Engineer: The target is a DUF1980 domain-containing protein from Oscillospiraceae, a domain family named for its unknown function. The sequence I have may be one domain of it: MRKTAILAAGLLLLTGCGETQDQEVHYIKTSVMYNTLTDMYQNPDDYLGKIYHMTGTLYPSTDQNGQTFYSVYVEGADGHGIGLELDYSSFEGLADYDTITVEGKLEKETGNVNGTHSEYLILRVSSLEKRESK
The binder is a 91-residue minibinder, and this is the starting design: MKLKEGNFMKVEYIKREDGRTLVLEDKDGKKLEIPSENFDPEEQLKKQNFEIDEGLLEMLEEIKKVVESSEGKSDSDLVEEIFEVVDKYLQ

Predicted starting complex, target first:
Amino acid sequence: MRKTAILAAGLLLLTGCGETQDQEVHYIKTSVMYNTLTDMYQNPDDYLGKIYHMTGTLYPSTDQNGQTFYSVYVEGADGHGIGLELDYSSFEGLADYDTITVEGKLEKETGNVNGTHSEYLILRVSSLEKRESK
Amino acid sequence: MKLKEGNFMKVEYIKREDGRTLVLEDKDGKKLEIPSENFDPEEQLKKQNFEIDEGLLEMLEEIKKVVESSEGKSDSDLVEEIFEVVDKYLQ
Repeated sequence: MRKTAILAAGLLLLTGCGETQDQEVHYIKTSVMYNTLTDMYQNPDDYLGKIYHMTGTLYPSTDQNGQTFYSVYVEGADGHGIGLELDYSSFEGLADYDTITVEGKLEKETGNVNGTHSEYLILRVSSLEKRESK
Repeated sequence: MKLKEGNFMKVEYIKREDGRTLVLEDKDGKKLEIPSENFDPEEQLKKQNFEIDEGLLEMLEEIKKVVESSEGKSDSDLVEEIFEVVDKYLQ
């Protein structure tokens, strides 16, 4: 196909690139988020590179250098909690422990912890919204 | 009516540009996947070799009503409604 084949090839490239699994958004149900995050830490390869939309508590922590970092946090049925660290540009206008909805890509991060090279999971946040109570 | 304890351990909704899918995963890791554009719970339970449990079917039929009345809703609003139905039946 002479002229049409050239146009089709261009469209296929755009469609293929724009519709890969990296563009899927996985909405995680809050009440089972504890189980999902637990499995995520145990089997990260099944989750890495995917985009997640989840709602939880904005939870502050302090690293070994005194820097505050934030996680999205939920409690399980037994009252124990689990969080996923957020990489986001700014948490201005939010209070600690606000209910938030985040959307972002799950990645591994490498950092120095007590002089030791460590890997951990982090959500590369593309959007964050404060939720009102219902 | 409630589902059996531990019947489904994970629930997610997957948004794609060309479709939406509800995914429920049981304690053994078996996934039930129901596309929203053809949301037919009994067909999918049979097709995917799930036993037809009365509570599960009742929940999925209620979700079907939510999906069928979702014209004009955002994915976030739709998902909240779906997850509220699941809350009624899960544990």
Where does it sit?

Analyst: Mainly along a target strand, Val25 to Ile28, continuing into the loop at Lys29, Ser31 and Val32. Target helix residues Asn35, Thr36, Asp39 and Tyr47 flank it, with Arg131 in a loop. The binder's strand 1 pairs with that target strand: Val11, Tyr13 and Lys15 make backbone hydrogen bonds to Lys29, Tyr27 and Val25. Its helix 3 covers Tyr27 to Lys29 with Phe83. The structures and the effects on binding are all computed, read from a prediction model's scoring of the interface; none is measured.

Engineer: The first candidate carries I14D, D75V and F83W. In the binder, Ile14 packs on target Glu24 and His26, Asp75 lightly grazes Tyr27, and Phe83 covers Tyr27, Ile28 and Lys29. How are these substitutions expected to affect recognition of the target?

Analyst: Predicted recognition suffers badly, and the starting design remains the current lead. The model finds no reliable placement, so new contacts can't be read. One likely factor is I14D, which puts a negative charge near the target's Glu24.

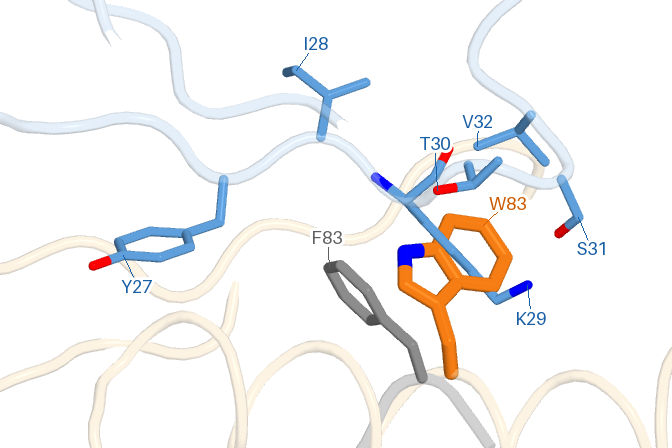
Close-up of F83W laid onto the earlier design's pose, with the old side chain gray, the new one orange and target residues Tyr27 to Val32 blue. In every panel, a dashed line is a polar contact in that particular model; the text counts only contacts that most of the models share.

Engineer: Next come Y13W, K15Y and D87H. Tyr13 and Lys15 both pack on target Tyr27 besides their backbone bonds, while Asp87 has a salt bridge with Lys29 and a hydrogen bond to Ser31. Do these substitutions weaken the predicted interaction?

Analyst: Yes, by a wide margin, so the lead stands. No trustworthy interface emerges to inspect. D87H probably contributes, since histidine lacks the negative charge that pairs with target Lys29.

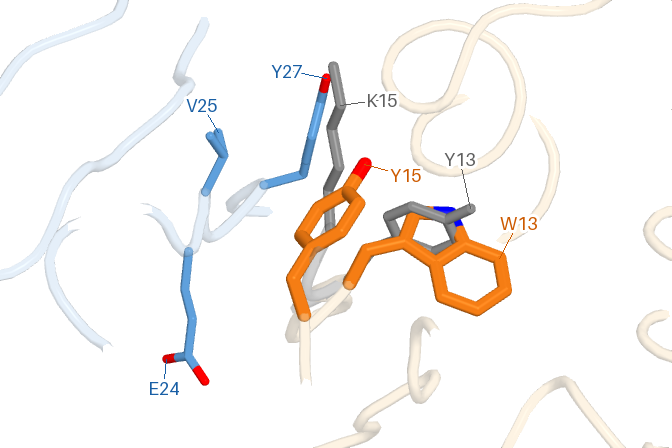
Close-up of K15Y and Y13W laid onto the earlier design's pose, with target residues Glu24, Val25 and Tyr27.

Engineer: Now I14V with E17L. Ile14 packs on target Glu24 and His26; Glu17, in a loop, has no steady contact. Is predicted binding better or worse?

Analyst: Much worse, most likely, and the current lead is kept. The pose is too uncertain to yield contacts. Valine is slightly smaller than isoleucine, but that alone hardly explains so large a drop, and the two substitutions can't be separated.

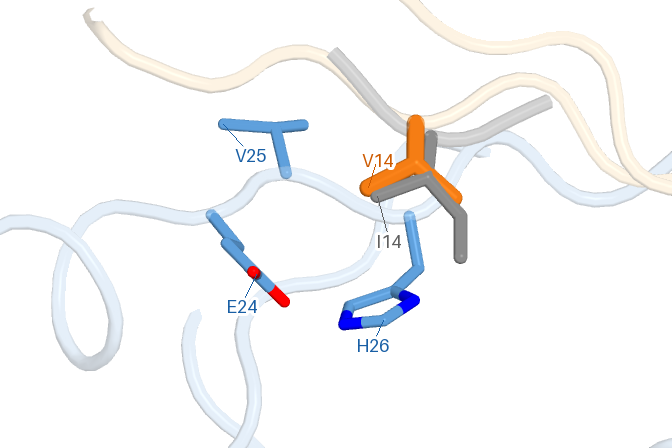
Close-up of I14V, with target residues Glu24, Val25 and His26.

Engineer: Then V11A and E17S. Val11 packs on target Lys29 and bonds to it backbone to backbone; Glu17 still touches nothing steadily. Would this candidate be preferred over the current lead?

Analyst: No, the lead is predicted to bind better, by a plain margin, and it stays. Ala11 keeps no steady contact, and Ser17 only brushes target Asp22 and Gln23. Helix 3 also loses Glu80's salt bridge with Arg131, Phe83's packing on Ile28 and Val86's packing on Lys29. Alanine's smaller side chain probably leaves too little surface against Lys29.

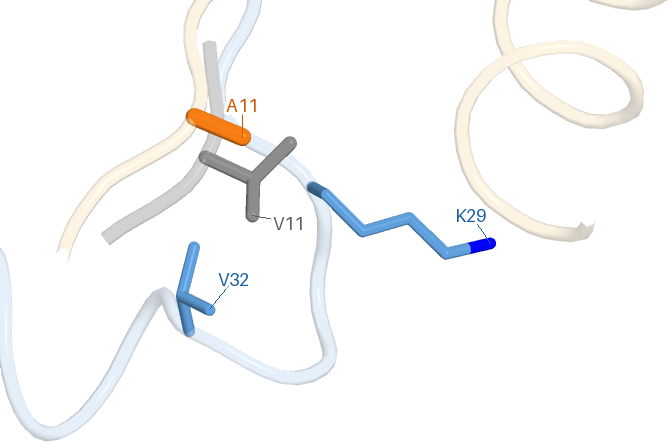
Close-up of V11A, with target residues Lys29 and Val32.

Engineer: The next candidate has Y13H, E80K and F83R. Tyr13 packs on and pairs with target Tyr27, Glu80 forms a salt bridge with Arg131, and Phe83 covers Tyr27, Ile28 and Lys29. Is the target expected to be bound less tightly?

Analyst: Yes, far less tightly, so nothing carries forward. The modelled complex is not dependable enough to show replacement contacts. Two new positive charges facing target Lys29 and Arg131 are a likely source of repulsion.

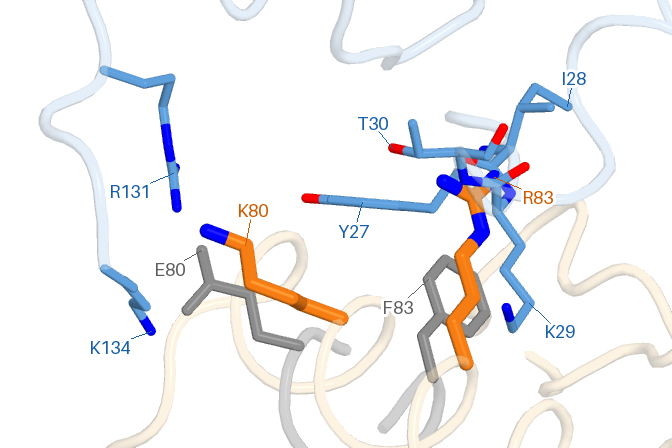
Close-up of F83R and E80K laid onto the earlier design's pose, with target residues Tyr27 to Thr30, Arg131 and Lys134.

Engineer: Next, E12N, I14E and R16K, all on strand 1. Glu12 hydrogen-bonds to target His26 and packs on Ile28, Ile14 packs on Glu24 and His26, and Arg16 packs on and salt-bridges Glu24. If built, would this candidate be expected to beat the lead?

Analyst: Probably not; it is predicted to fall far short, and the lead is unchanged. The new side chains have no position worth reading. R16K keeps its positive charge, so I14E, which brings a negative charge near target Glu24, is the more suspect change, though not an isolated one.

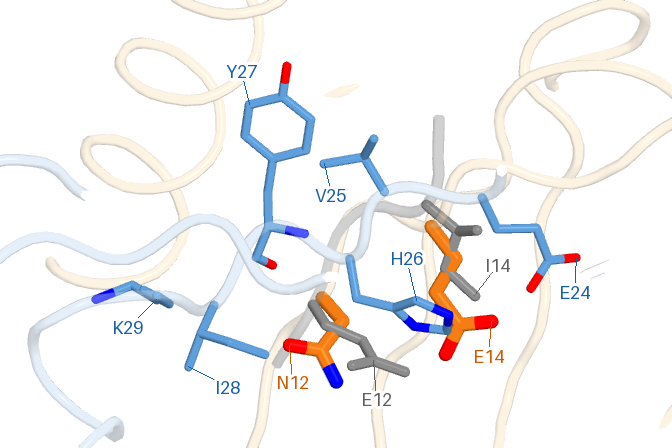
Close-up of I14E and E12N laid onto the earlier design's pose, with target residues Glu24 to Lys29.

Engineer: And V11S with I14R? Val11 packs on target Lys29 and Ile14 on Glu24 and His26. What is the predicted effect on recognition?

Analyst: Recognition suffers heavily, and the current lead holds. Again the model commits to no clear interface. Both substitutions replace greasy side chains with polar or charged ones, which probably costs packing, even though arginine could in principle suit target Glu24.

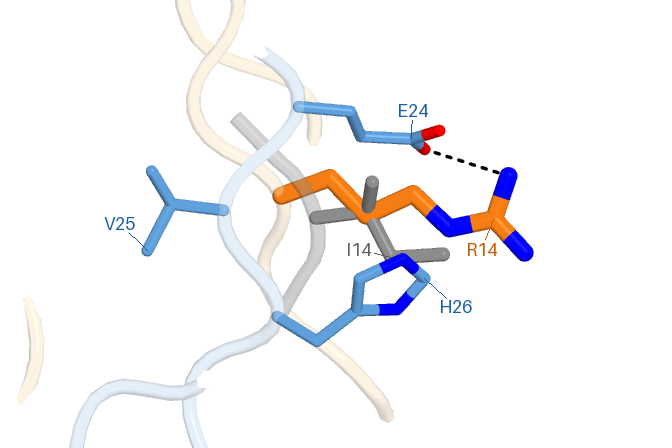
Close-up of I14R, with target residues Glu24, Val25 and His26.

Engineer: Now R16M, D87N and L90F. Arg16 pairs with target Glu24, Asp87 pairs with Lys29 and bonds to Ser31, and Leu90 has no steady contact. Do these weaken the predicted interaction?

Analyst: Yes, severely; the lead stays as it is. Contacts can't be assigned with any confidence. Methionine and asparagine are both uncharged, so the likely cost is two lost salt bridges, with L90F's share unknown.

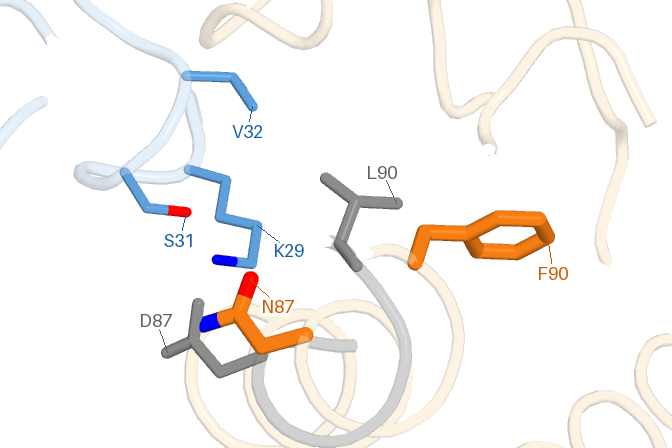
Close-up of D87N and L90F laid onto the earlier design's pose, with target residues Lys29, Ser31 and Val32.

Engineer: The next candidate combines G6L, V11I and R16N. Gly6, in a loop, touches nothing steadily, Val11 packs on target Lys29, and Arg16 packs on and salt-bridges Glu24. Does predicted binding get better or worse?

Analyst: Better, most likely, by a plain margin, so all three substitutions enter the current lead. Ile11 keeps the backbone bond and packing at target Lys29 and adds Val32. Asn16 trades the salt bridge for a hydrogen bond to Glu24, Leu6 still has no steady contact, and Lys15 stops packing on Tyr27. Isoleucine's extra bulk plausibly helps it reach Val32, but the gain belongs to the set.

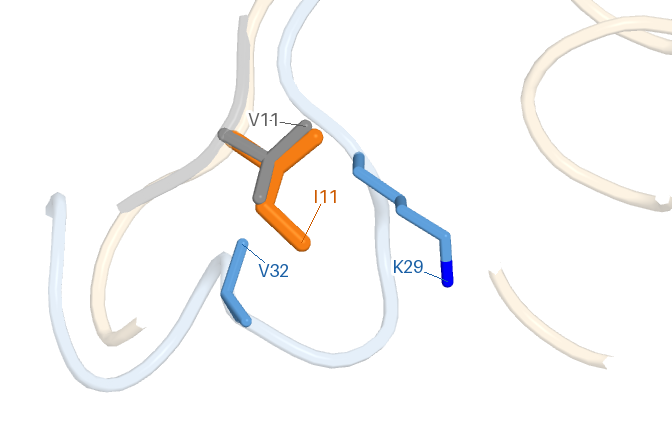
Close-up of V11I, with target residues Lys29 and Val32.

Engineer: On that lead, E12R and Y13F. Glu12 hydrogen-bonds to and packs on target His26, and Tyr13 packs on and pairs with Tyr27. Would this candidate be preferred?

Analyst: No, the current lead is predicted to bind far better and is retained. Oddly, Arg12 and Phe13 reproduce the contacts of the residues they replace. The listed contacts therefore don't explain the drop.

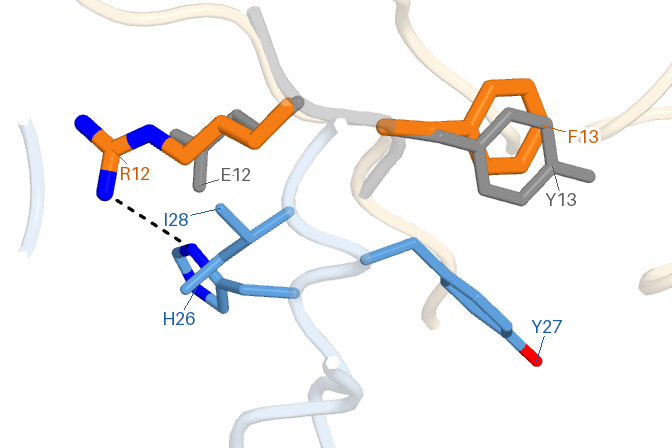
Close-up of Y13F and E12R, with target residues His26, Tyr27 and Ile28.

Engineer: Then Y13R, V86A and D87E. Tyr13 sits on target Tyr27, while Val86 packs on Lys29 and Asp87 salt-bridges it. Is the target expected to be bound less tightly?

Analyst: Yes, much less tightly, so the lead persists. There is no credible pose to compare. D87E preserves the charge, so the likelier costs are arginine's charge at position 13 and alanine's reduced bulk at 86.

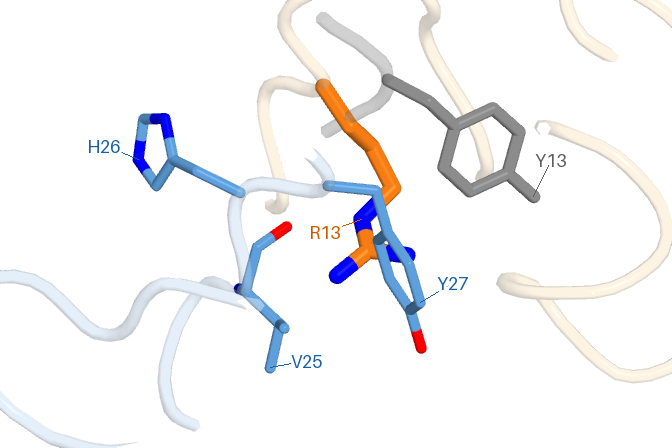
Close-up of Y13R laid onto the earlier design's pose, with target residues Val25, His26 and Tyr27.

Engineer: Next, I14L, K15E and D87N. Ile14 packs on target Glu24 and His26, Lys15 pairs with Val25 through the backbone, and Asp87 salt-bridges Lys29. If built, would this be expected to beat the lead?

Analyst: Probably not; the predicted shortfall is large, and the lead remains. The interface is left unresolved. D87N removes the charge that pairs with target Lys29, a plausible part of the loss.

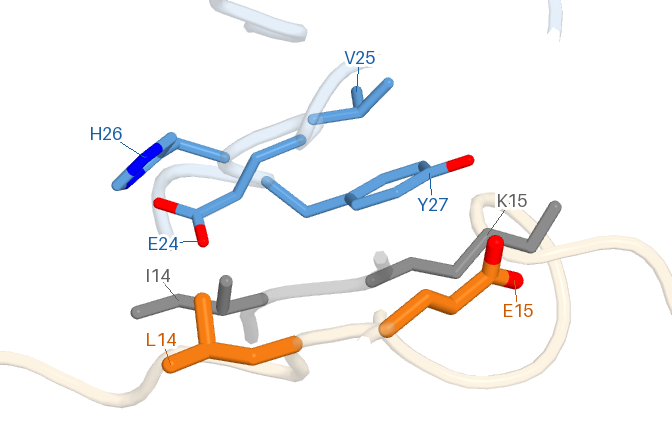
Close-up of I14L and K15E laid onto the earlier design's pose, with target residues Glu24 to Tyr27.

Engineer: Now I11E and V79M. Ile11 packs on target Lys29 and Val32 and bonds to Lys29 through the backbone; Val79 packs on Tyr27. How is recognition predicted to change?

Analyst: It suffers greatly, and the lead is kept. Glu11 gains a salt bridge with target Lys29 but loses the backbone bond and the Val32 packing, while Met79 still packs on Tyr27. The binder shifts: Asp75 and Ser76 gain contacts with Tyr27 and His53, but Met9 loses its bond to Asn35 and Lys10 its links to Asp39 and Tyr47. Glutamate's charge probably suits the greasy contact with Val32 poorly.

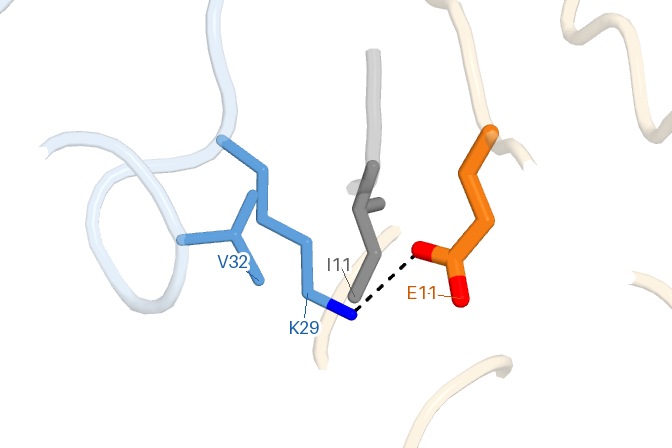
Close-up of I11E, with target residues Lys29 and Val32.

Engineer: The next candidate has F50Y and V79A. Phe50, in a loop, has no steady target contact, and Val79 packs on target Tyr27. Do these weaken the predicted interaction?

Analyst: No, it tightens by a plain margin, and both substitutions join the current lead. Ala79 still packs on target Tyr27, Asp75 now packs there too, and Tyr50 remains without steady contact. The smaller alanine may let helix 3 settle closer to Tyr27, though F50Y's part is unknown.

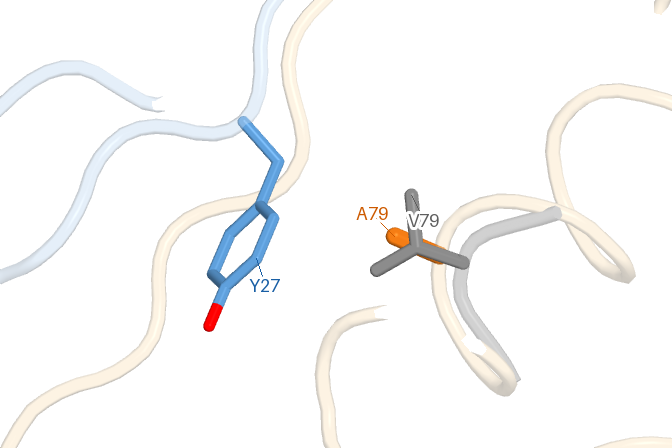
Close-up of V79A, with target residue Tyr27.

Engineer: Next, K15L and F83Q. Lys15 pairs with target Val25 through its backbone, and Phe83 covers Tyr27, Ile28 and Lys29. Is predicted binding better or worse?

Analyst: Far worse, most likely, leaving the lead in place. The prediction is too unsure to show what the new residues touch. Glutamine is polar and not aromatic, so it probably replaces phenylalanine's packing poorly.

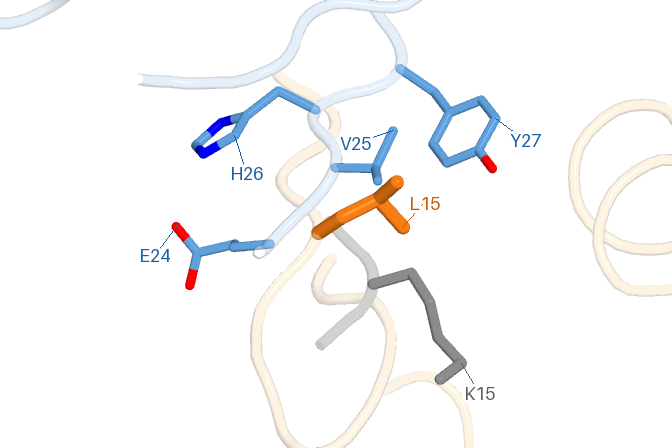
Close-up of K15L laid onto the earlier design's pose, with target residues Glu24 to Tyr27.

Engineer: Now Y13V, S36L and S69E. Tyr13 packs on and pairs with target Tyr27; Ser36 and Ser69 have no steady contact. Would this candidate be preferred over the current lead?

Analyst: Yes, it is predicted to bind better, plainly so, and it becomes the lead. Val13 keeps the backbone bond to target Tyr27 but gives up the side-chain packing, while Glu12 now packs on Ile28. Leu36 and Glu69 still touch nothing steadily. Less bulk at 13 may ease the fit, but the contacts don't settle which substitution matters.

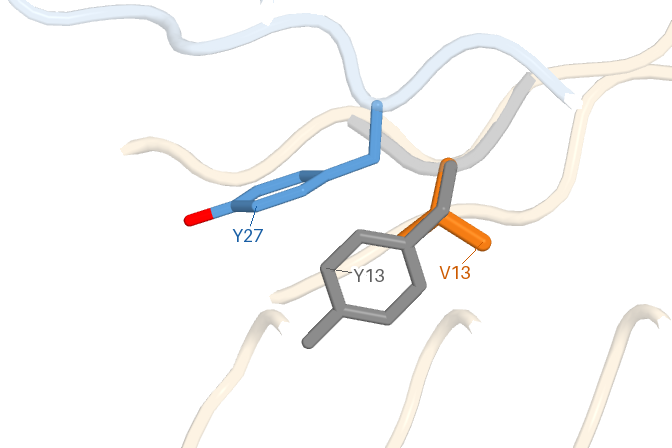
Close-up of Y13V, with target residue Tyr27.

Engineer: And K15Y, A79W and F83Y on top of that? Lys15 pairs with target Val25, Ala79 packs on Tyr27, and Phe83 covers Tyr27, Ile28 and Lys29. Is the target expected to be bound less tightly?

Analyst: Yes, far less tightly, so the lead is not replaced. No convincing arrangement of the new side chains appears. Tryptophan is much larger than alanine and probably crowds helix 3 against target Tyr27.

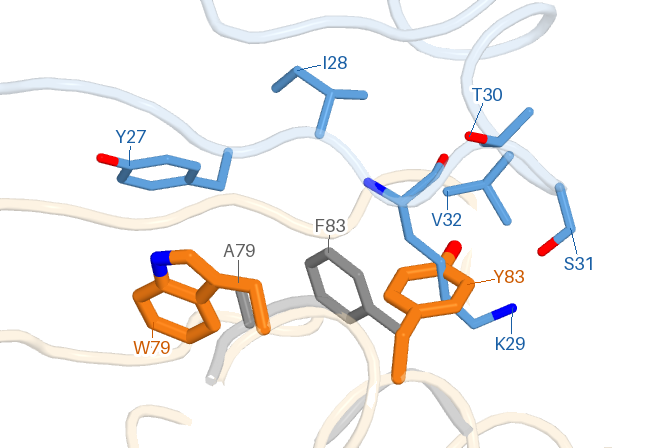
Close-up of F83Y and A79W laid onto the earlier design's pose, with target residues Tyr27 to Val32.

Engineer: Which design finishes as the overall best?

Analyst: The one with Y13V, S36L and S69E added to the earlier gains. It is predicted to bind far better than the starting design, with a confident modelled interface: MKLKELNFMKIEVIKNEDGRTLVLEDKDGKKLEIPLENFDPEEQLKKQNYEIDEGLLEMLEEIKKVVEESEGKSDSDLAEEIFEVVDKYLQ

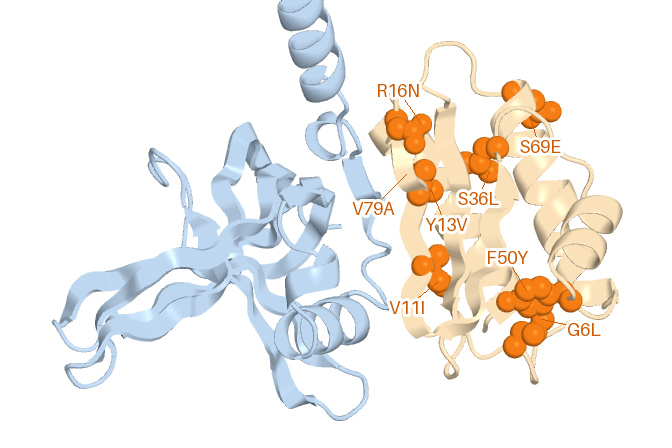
The whole final complex, target pale blue and binder pale orange, with side chains that differ from the start as orange spheres.

Engineer: So what does this target want from a binder?

Analyst: The predictions favor a strand that pairs with target residues 25 to 29, backed by a helix over Tyr27 and Lys29. Every candidate combines substitutions, so these lessons are leanings, not proofs.

On the strand, position 11 favors a greasy side chain large enough to cover Lys29 and reach Val32; isoleucine sits in a gain, while alanine, serine and glutamate sit in losses. Position 13 accepts valine, whereas tryptophan, histidine, phenylalanine and arginine all appear in losing sets. Isoleucine at 14 and lysine at 15 are best left alone, since every set that changes either does worse. Glu12 is worth keeping for His26 and Ile28, and Lys10 for Asp39. Asparagine at 16 is tolerated beside Glu24, so a positive charge isn't essential there.

On the helix, position 79 favors something small, such as alanine, against Tyr27. Phe83 looks hard to replace: tryptophan, tyrosine, glutamine and arginine all sit in losing sets. Acids at 80 and 87 suit Arg131 and Lys29, and Asp87 seems the safer choice, as even glutamate there belongs to a losing set. Val86 is best kept for its packing on Lys29.

What to avoid is positive charge facing Lys29 and Arg131, negative charge beside Glu24, and extra bulk over Tyr27. Retained contacts are no guarantee either: E12R with Y13F keeps them and is still predicted to do far worse.